The target is a peroxidase from Actinomycetota, possibly a single domain of it.

Target sequence: MKITAPISAHPPRRDSTMSTHDRPQFAGLGESRVGIRAVLQERPSKYMMLMSFAQEILREDSHLSAVDREVIAAYTSKLNGCEYCCGSHTEFATSLGASDTDRAMIESGVTDGHRLAALLAYVKKLTLTPSAISESDKQAVHAAGFSEEELKDAIAVCAAFNLFNRIVEGHGIAPHESYVQDAKMINTHGYDRRR

Starting nanobody (VHH), numbered sequentially along the chain: QVQLVESGGGVVQTGDSLMLSCTVSGHLGGSHVTGWFRQTPRKQREFVAAIYNSWDITIYGNSVKGRFTVSRDNAKNMVYLRMNSLKPEDTAVYFCAVMLFPGYPASSPSNYDYWGQGTQVTVSS

This is the structural model for those sequences.
Amino acid sequence: MKITAPISAHPPRRDSTMSTHDRPQFAGLGESRVGIRAVLQERPSKYMMLMSFAQEILREDSHLSAVDREVIAAYTSKLNGCEYCCGSHTEFATSLGASDTDRAMIESGVTDGHRLAALLAYVKKLTLTPSAISESDKQAVHAAGFSEEELKDAIAVCAAFNLFNRIVEGHGIAPHESYVQDAKMINTHGYDRRR
Amino acid sequence: QVQLVESGGGVVQTGDSLMLSCTVSGHLGGSHVTGWFRQTPRKQREFVAAIYNSWDITIYGNSVKGRFTVSRDNAKNMVYLRMNSLKPEDTAVYFCAVMLFPGYPASSPSNYDYWGQGTQVTVSS
Repeated sequence: MKITAPISAHPPRRDSTMSTHDRPQFAGLGESRVGIRAVLQERPSKYMMLMSFAQEILREDSHLSAVDREVIAAYTSKLNGCEYCCGSHTEFATSLGASDTDRAMIESGVTDGHRLAALLAYVKKLTLTPSAISESDKQAVHAAGFSEEELKDAIAVCAAFNLFNRIVEGHGIAPHESYVQDAKMINTHGYDRRR
Repeated sequence: QVQLVESGGGVVQTGDSLMLSCTVSGHLGGSHVTGWFRQTPRKQREFVAAIYNSWDITIYGNSVKGRFTVSRDNAKNMVYLRMNSLKPEDTAVYFCAVMLFPGYPASSPSNYDYWGQGTQVTVSS
């Protein structure tokens, strides 16, 4: 089965709503700057192994459900202002059964009362000020009922998305209008799309 | 064990099209790259095209870019090389091969772990 190109109907339009359409242009990414596929197409030996890494972190065995990992991925992406990653991973989470409260949390960035709130607080600090992570941060996660293994798995997702947000934003990859087809492809074939 | 069998070779005329198939028997598991190479007598193998089973990313050698297309059919465990606008210089034995580690350059035959026996393509003027 062939991986279909994203069905984004047109390039982003510049408008007066403070949208960030002034993204860097790269010759090798030209007219096909749609999603991470453009980066993979241009430099597969550099980046294709990261799809195996994403598969391992987000879909293989973990102490966190795939939904929870996608929610953490989208939240990390929200913190970094990566519109592409935040939108796509919100849709991937939705496709896996994420609730309206999960989506509202990601959209607002407000974690108060969310079922993952303690993990998300750790993720926020790890994303914004990683050298400030302390033993008291770990203990707060445990006090909220999460195991050390759940925390380690959240750290892995957070680290992965700090990497991916930088790849996407650094290459000027613009958000799509819809991620439904991407979610179908990921759910059917995984992140490395080998299946 | 993994085995690769090419098919679809033959004799054609300049300007014709031809499609080669690579049938994979056995289970590869994991992310991998299937490449097409070609060889004429007394020359080294030349990279033709490759497809990553992850995301179906394709790459092409300079001499065939724009004329050849590589694709795959996961359900049939097959990889195809569609060759359009054939020229006499495309005459060669065509091999499919598999590289198990996709982090290596796909254009180097030394990075490939499994090879087919080859199929002859002859393009008459």

All structures and binding effects described here are computed predictions, and none has been measured experimentally.

The first candidate carries W55F in CDR2. Binder W55 lies against target I36, R37, L40, M51, D192 and R193, and hydrogen bonds to R37 and the Y191 backbone. Incorporating W55F is predicted to reduce affinity sharply. The variant cannot be placed reliably on the target, so its contacts are unknown. Phenylalanine is smaller and lacks the indole NH, and either difference could matter. The starting design remains the parent sequence, on which each new substitution is made.

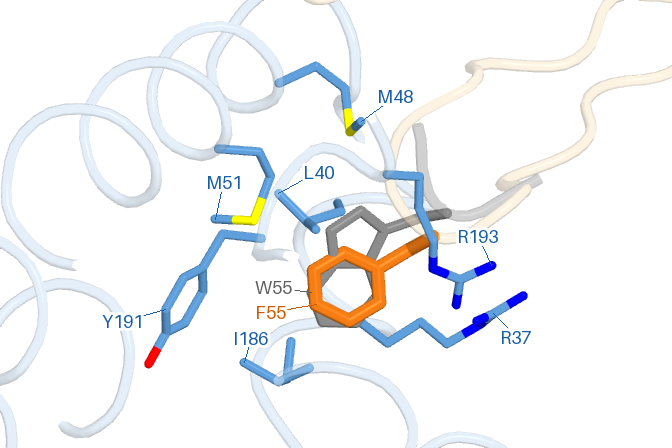
W55F near target R37, L40, M51 and Y191, with the old side chain in gray, the new one in orange and target residues in blue. Dashes in these pictures mark polar contacts in a single prediction; the discussion ignores those that don't recur across predictions.

S54R alters the adjacent binder residue, a serine that touches target M48 and D192 and hydrogen bonds to the D192 backbone. Against the target, the S54R form is predicted to perform far worse than the parent sequence. No dependable binding geometry emerges. Although arginine could in principle pair with D192, it is probably too long for this site.

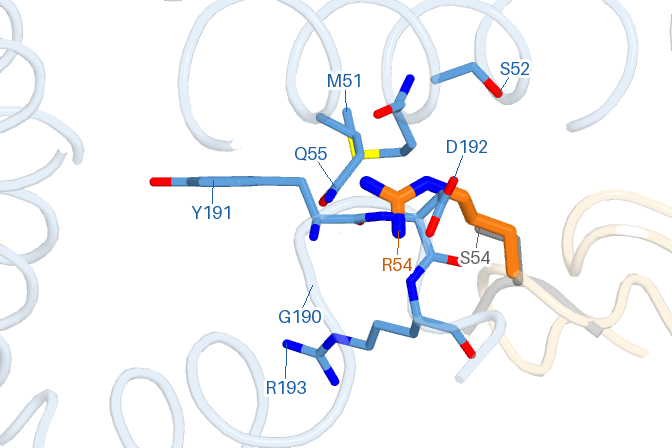
S54R, laid onto the earlier design's pose, near target Y191, D192 and R193.

In CDR3, G103K replaces a glycine that only grazes target S45 and M49. The modeled complex suggests that G103K loosens binding relative to the parent sequence. The variant's placement is uncertain, but the loop may need the backbone freedom of glycine or lack room for a side chain.

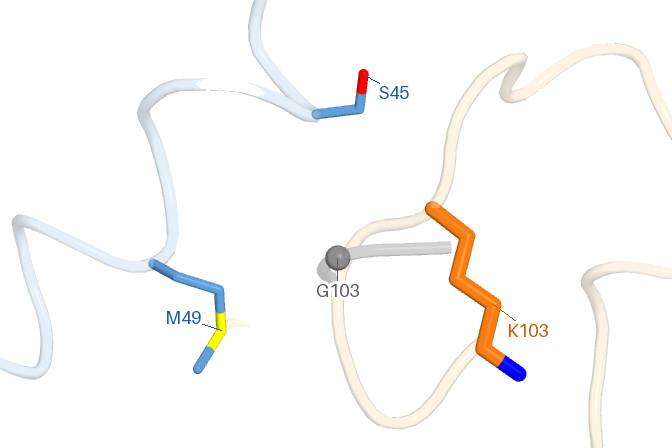
G103K beside target S45 and M49.

G103D puts the opposite charge at the same lightly contacting position. Predicted binding is greatly diminished by it, and the complex again cannot be modeled with confidence. Since both charges are unfavorable, the likelier cause is the loss of glycine or the cost of bringing any charge near target M49. G103 is retained.

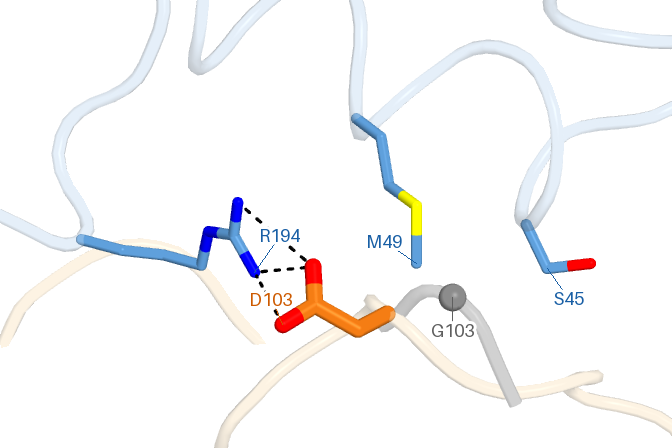
G103D with target S45, M49 and R194.

The next candidate, G30D, changes a CDR1 glycine in marginal contact with target R194. The predicted outcome is essentially no change in affinity. Binder D30 forms a salt bridge with target R195 but also sits near the negatively charged D192, and binder S54 loses contact with target M48. Attraction and repulsion may roughly cancel, and the substitution is not kept.

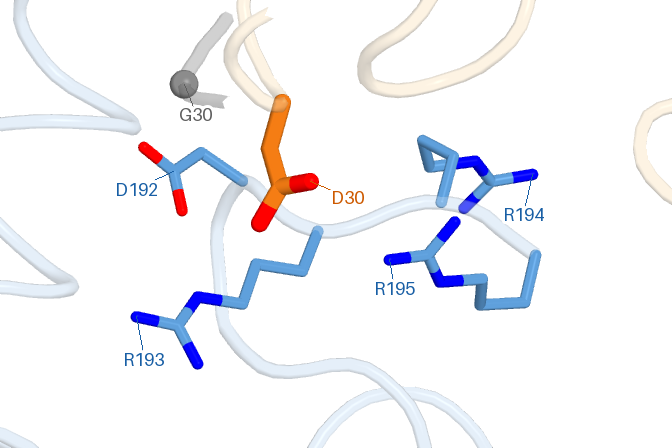
G30D near target D192, R193, R194 and R195.

S31G removes a CDR1 side chain that brushes target S52 and R194. Compared with the parent sequence, the variant is predicted to bind much more tightly. Binder G31 makes a backbone-to-backbone hydrogen bond with target D192. Binder N53 now rests against target R193 and bonds to its backbone, while W55 exchanges R193 for M185 and S54 loses its M48 contact and its bond to D192. Glycine probably lets CDR1 approach the target's C-terminal loop more closely. S31G is carried forward in the new parent sequence.

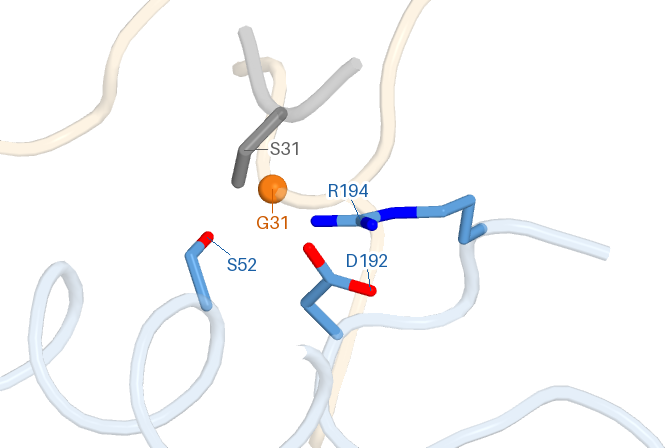
S31G with target S52, D192 and R194.

W55Y is tested on this background, where the binder tryptophan contacts target I36, R37, L40, M51, M185 and I186 and bonds to the Y191 backbone. Incorporating W55Y is expected to reduce affinity substantially. Tyrosine still touches L40 and M51 and bonds to R37 and Y191, but it loses I36, M185 and I186. Binder N53 also lets go of target R193. Keeping a hydrogen bond to Y191 appears insufficient when a smaller ring leaves this hydrophobic pocket partly empty.

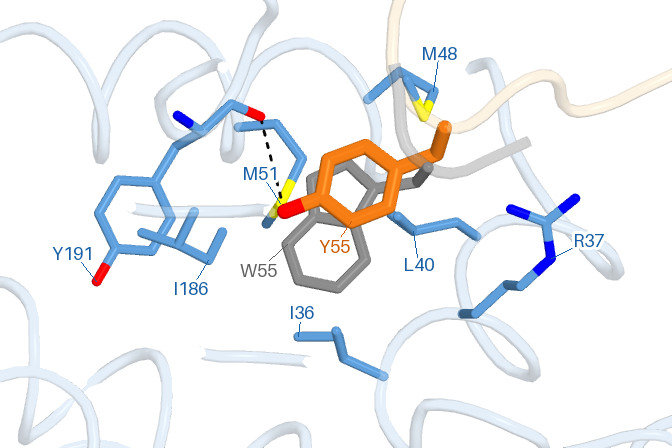
W55Y among target I36, R37, L40, M51, I186 and Y191.

F101K replaces a CDR3 phenylalanine that has only slight contact with target M49. The F101K form performs better than the parent sequence in the prediction. Lysine is just as peripheral, and the changes occur elsewhere. Binder N53 gains a bond to the target D192 backbone and stops resting against R193, which framework N74 now touches, while binder I57 shifts from target M48 to P44. The benefit may be indirect, as the contacts at position 101 do not explain it. The parent sequence now carries S31G and F101K.

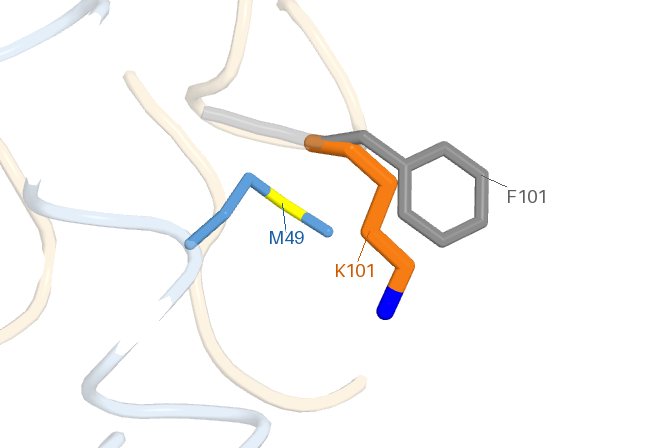
F101K beside target M49.

P105Y, also in CDR3, replaces a proline at the edge of contact with target S45. The modeled complex suggests that P105Y loosens binding considerably. Tyrosine lies more fully against S45, while binder N74 loses target R193. The added contact seems a poor exchange for proline, whose rigid ring may hold the loop in shape.

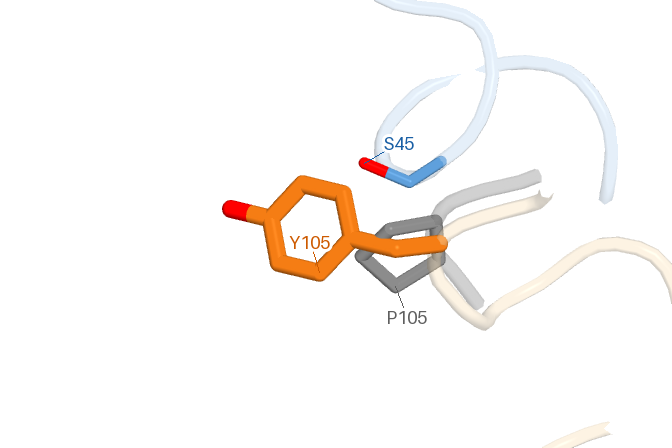
P105Y beside target S45.

S54Y introduces an aromatic ring where the binder serine now touches only target D192. Binding is strongly diminished by it in the model. Tyrosine reaches target M185 and the stretch from H189 to R193, bonding to the backbones of M185 and G190. However, binder G31 and N53 both lose their bonds to D192, and N74 loses R193. The ring probably makes room for itself by displacing the target loop from its other partners.

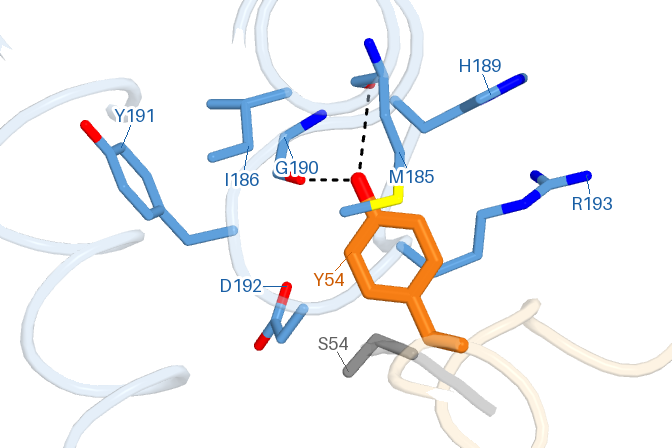
S54Y against target M185, H189, G190, Y191, D192 and R193.

S54R is next applied to the current parent sequence, again replacing the serine beside target D192. The predicted outcome is a large loss of affinity. As on the starting design, no trustworthy complex is obtained, which suggests that S31G and F101K have opened no room for arginine.

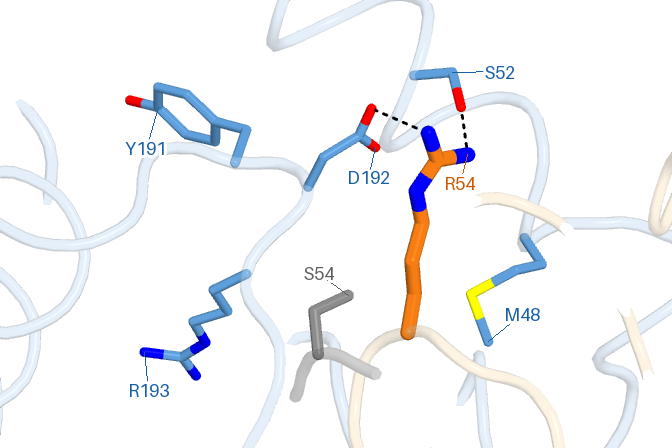
S54R near target M48, S52, Y191, D192 and R193.

G31S restores the original serine in place of the binder glycine whose backbone bonds to target D192. Set against the parent sequence, this variant is predicted to bind more weakly. Serine hydrogen bonds to target S52, but the D192 bond disappears. The reversal supports the inference that close backbone approach is worth more here than a side-chain hydrogen bond, with or without F101K. G31 stays.

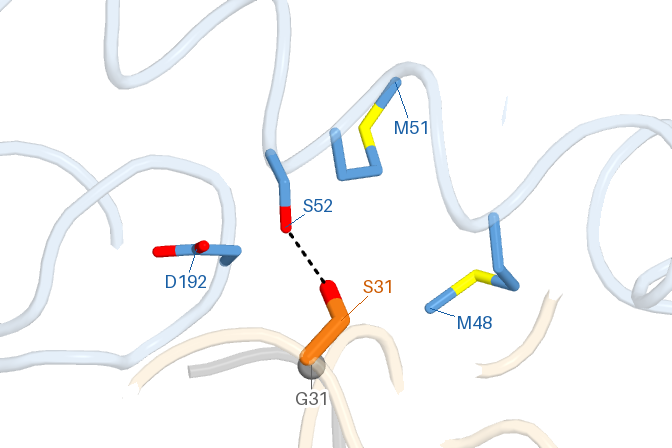
G31S with target M48, M51, S52 and D192.

S54F places a ring without a hydroxyl at the binder position next to target D192. Incorporating S54F is predicted to reduce affinity markedly. Phenylalanine contacts target M51, M185 and Y191 through R193, while binder W55 loses M51 and I186 and N53 moves from D192 to R193. The new ring appears to compete with the tryptophan for its pocket. Together with S54Y, this points to bulk as the problem.

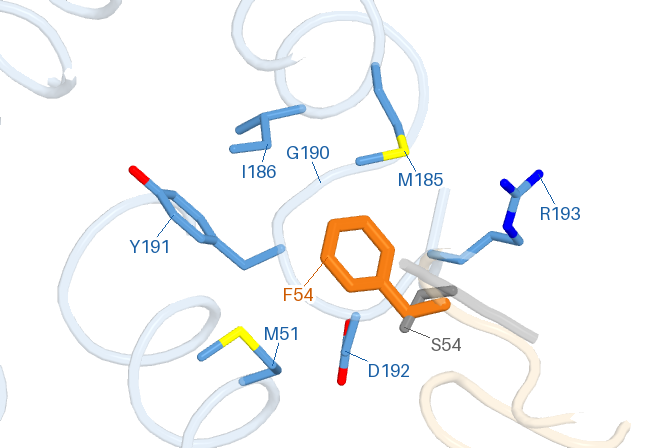
S54F among target M51, M185, I186, Y191, D192 and R193.

Y52F removes the hydroxyl from a CDR2 tyrosine that lies against target P44 and M48. The Y52F form is expected to perform far worse than the parent sequence. Phenylalanine keeps M48 but loses P44. Binder I57, T58 and P102 make new contacts, yet the bonds from G31 and N53 to target D192 are lost, as is the contact between N74 and R193. No hydrogen bond is assigned to the original hydroxyl, so its role is uncertain, though it may help seat the binder against the helix.

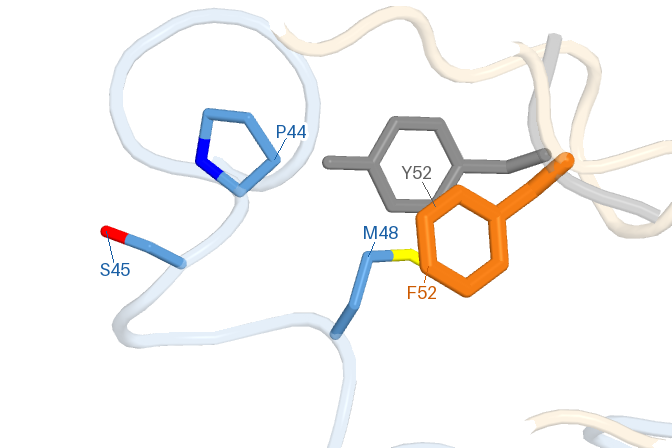
Y52F with target P44, S45 and M48.

S54N is a more modest enlargement of the binder serine that touches target D192. The modeled complex suggests that S54N loosens binding, though less than the larger replacements do. Asparagine keeps the D192 contact and adds a bond to the target Y191 backbone, but binder N53 loses its bond to D192 and N74 loses R193. Even a small increase in size seems to disturb the neighboring interactions.

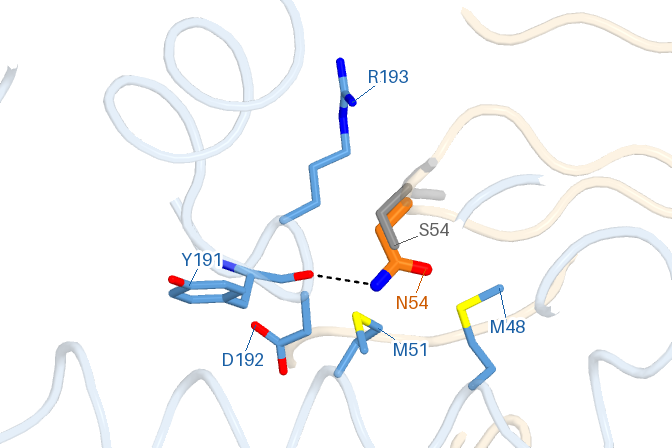
S54N near target M48, M51, Y191, D192 and R193.

I57T makes a CDR2 residue smaller and more polar where it rests on target L40, Q41 and P44. Computed binding is greatly diminished by it. Threonine keeps Q41 and P44 and reaches M48, but loses L40. Binder D56 gains a salt bridge to target R193 and S54 regains its earlier contacts, while N53 loses its bond to D192 and N74 loses R193. The polar gains apparently cannot replace hydrophobic coverage of L40.

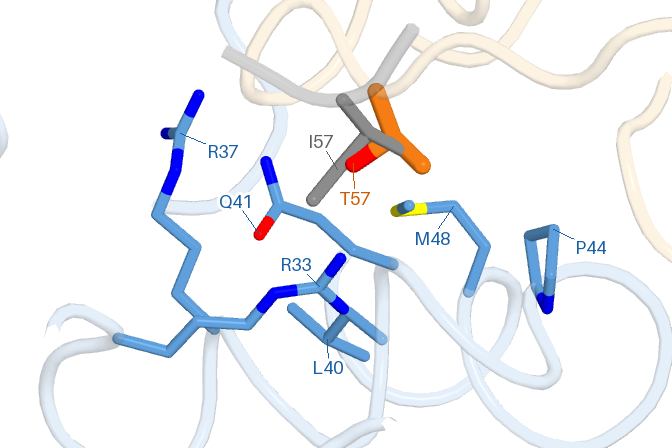
I57T with target R37, L40, Q41, P44 and M48.

W55F is now examined on the current parent sequence, where the binder tryptophan spans target I36, R37, L40, M51, M185 and I186. The predicted outcome is a loss of affinity, milder than on the starting design. Phenylalanine touches L40 and M51 and bonds to R37 through its backbone, but it loses I36, M185, I186 and the bond to Y191. Like tyrosine, it is probably too small to fill the pocket.

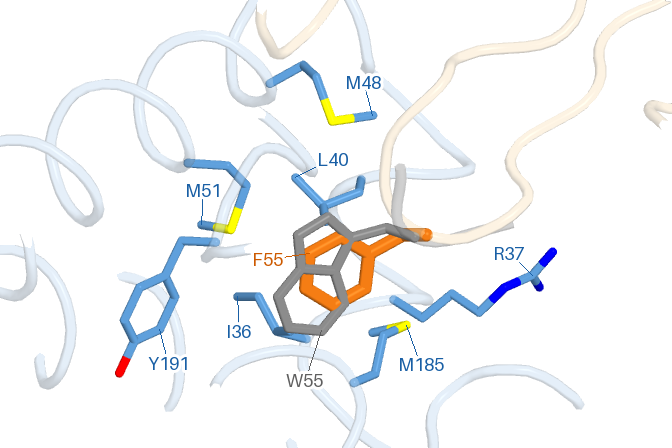
W55F among target I36, R37, L40, M51, M185 and Y191.

D56Y replaces a CDR2 aspartate whose backbone hydrogen bonds to target R33. The variant and the parent sequence are predicted to bind about equally. Tyrosine only skims target Q41, the R33 bond is absent, and binder W55 no longer lies against R37. Position 56 therefore seems to contribute little, and D56 is retained.

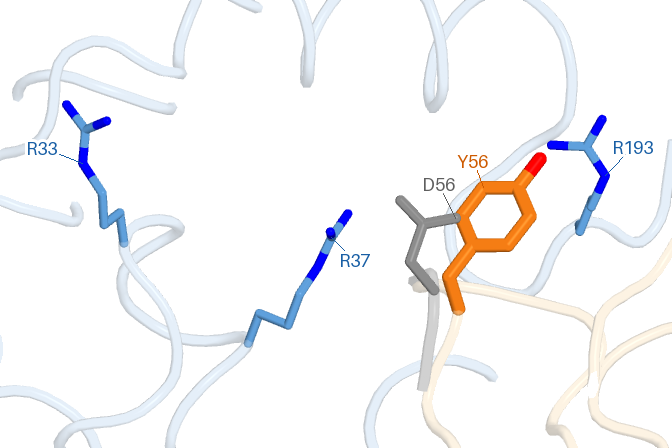
D56Y near target R33, R37 and R193.

The best design overall combines S31G and F101K. It is predicted to bind far better than the starting nanobody, and its interface is modeled with confidence.

Final sequence: QVQLVESGGGVVQTGDSLMLSCTVSGHLGGGHVTGWFRQTPRKQREFVAAIYNSWDITIYGNSVKGRFTVSRDNAKNMVYLRMNSLKPEDTAVYFCAVMLKPGYPASSPSNYDYWGQGTQVTVSS

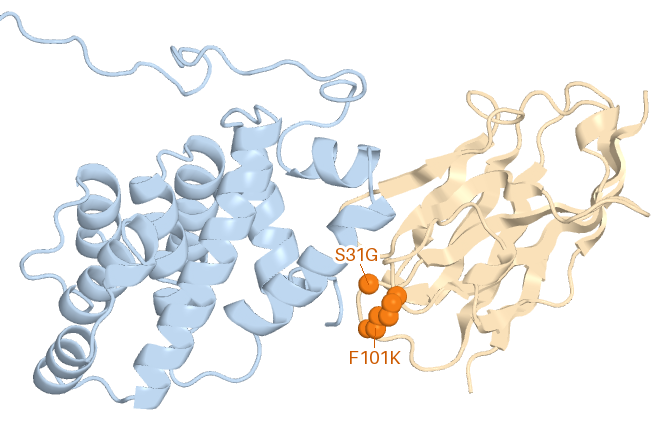
The final complex, with the target in pale blue, the binder in pale orange and the substituted positions S31G and F101K as orange spheres.

On this target, the predictions favor an interface carried mainly by CDR2. Binder position 55 needs tryptophan, which spans the pocket formed by target I36, R37, L40, M51, M185 and I186 and bonds to the Y191 backbone. Position 57 favors hydrophobic isoleucine over threonine against target L40, Q41 and P44, and position 52 favors tyrosine over phenylalanine against P44 and M48. Binder T58, I59 and P102 add contacts along the same helix, although their importance is untested.

Near target D192, the predictions favor small residues, with glycine at binder position 31 and serine at 54, which appear to leave room for hydrogen bonds from binder G31 and N53 to the target backbone. In CDR3 they prefer lysine to phenylalanine at 101, for reasons that remain unclear, and favor keeping G103 and P105. Positions 30 and 56 tolerate the substitutions tried without benefit. The changes to avoid are added bulk at 54, a smaller ring at 55, polarity at 57 and charge at 103, and a new contact or salt bridge does not by itself signal better predicted binding.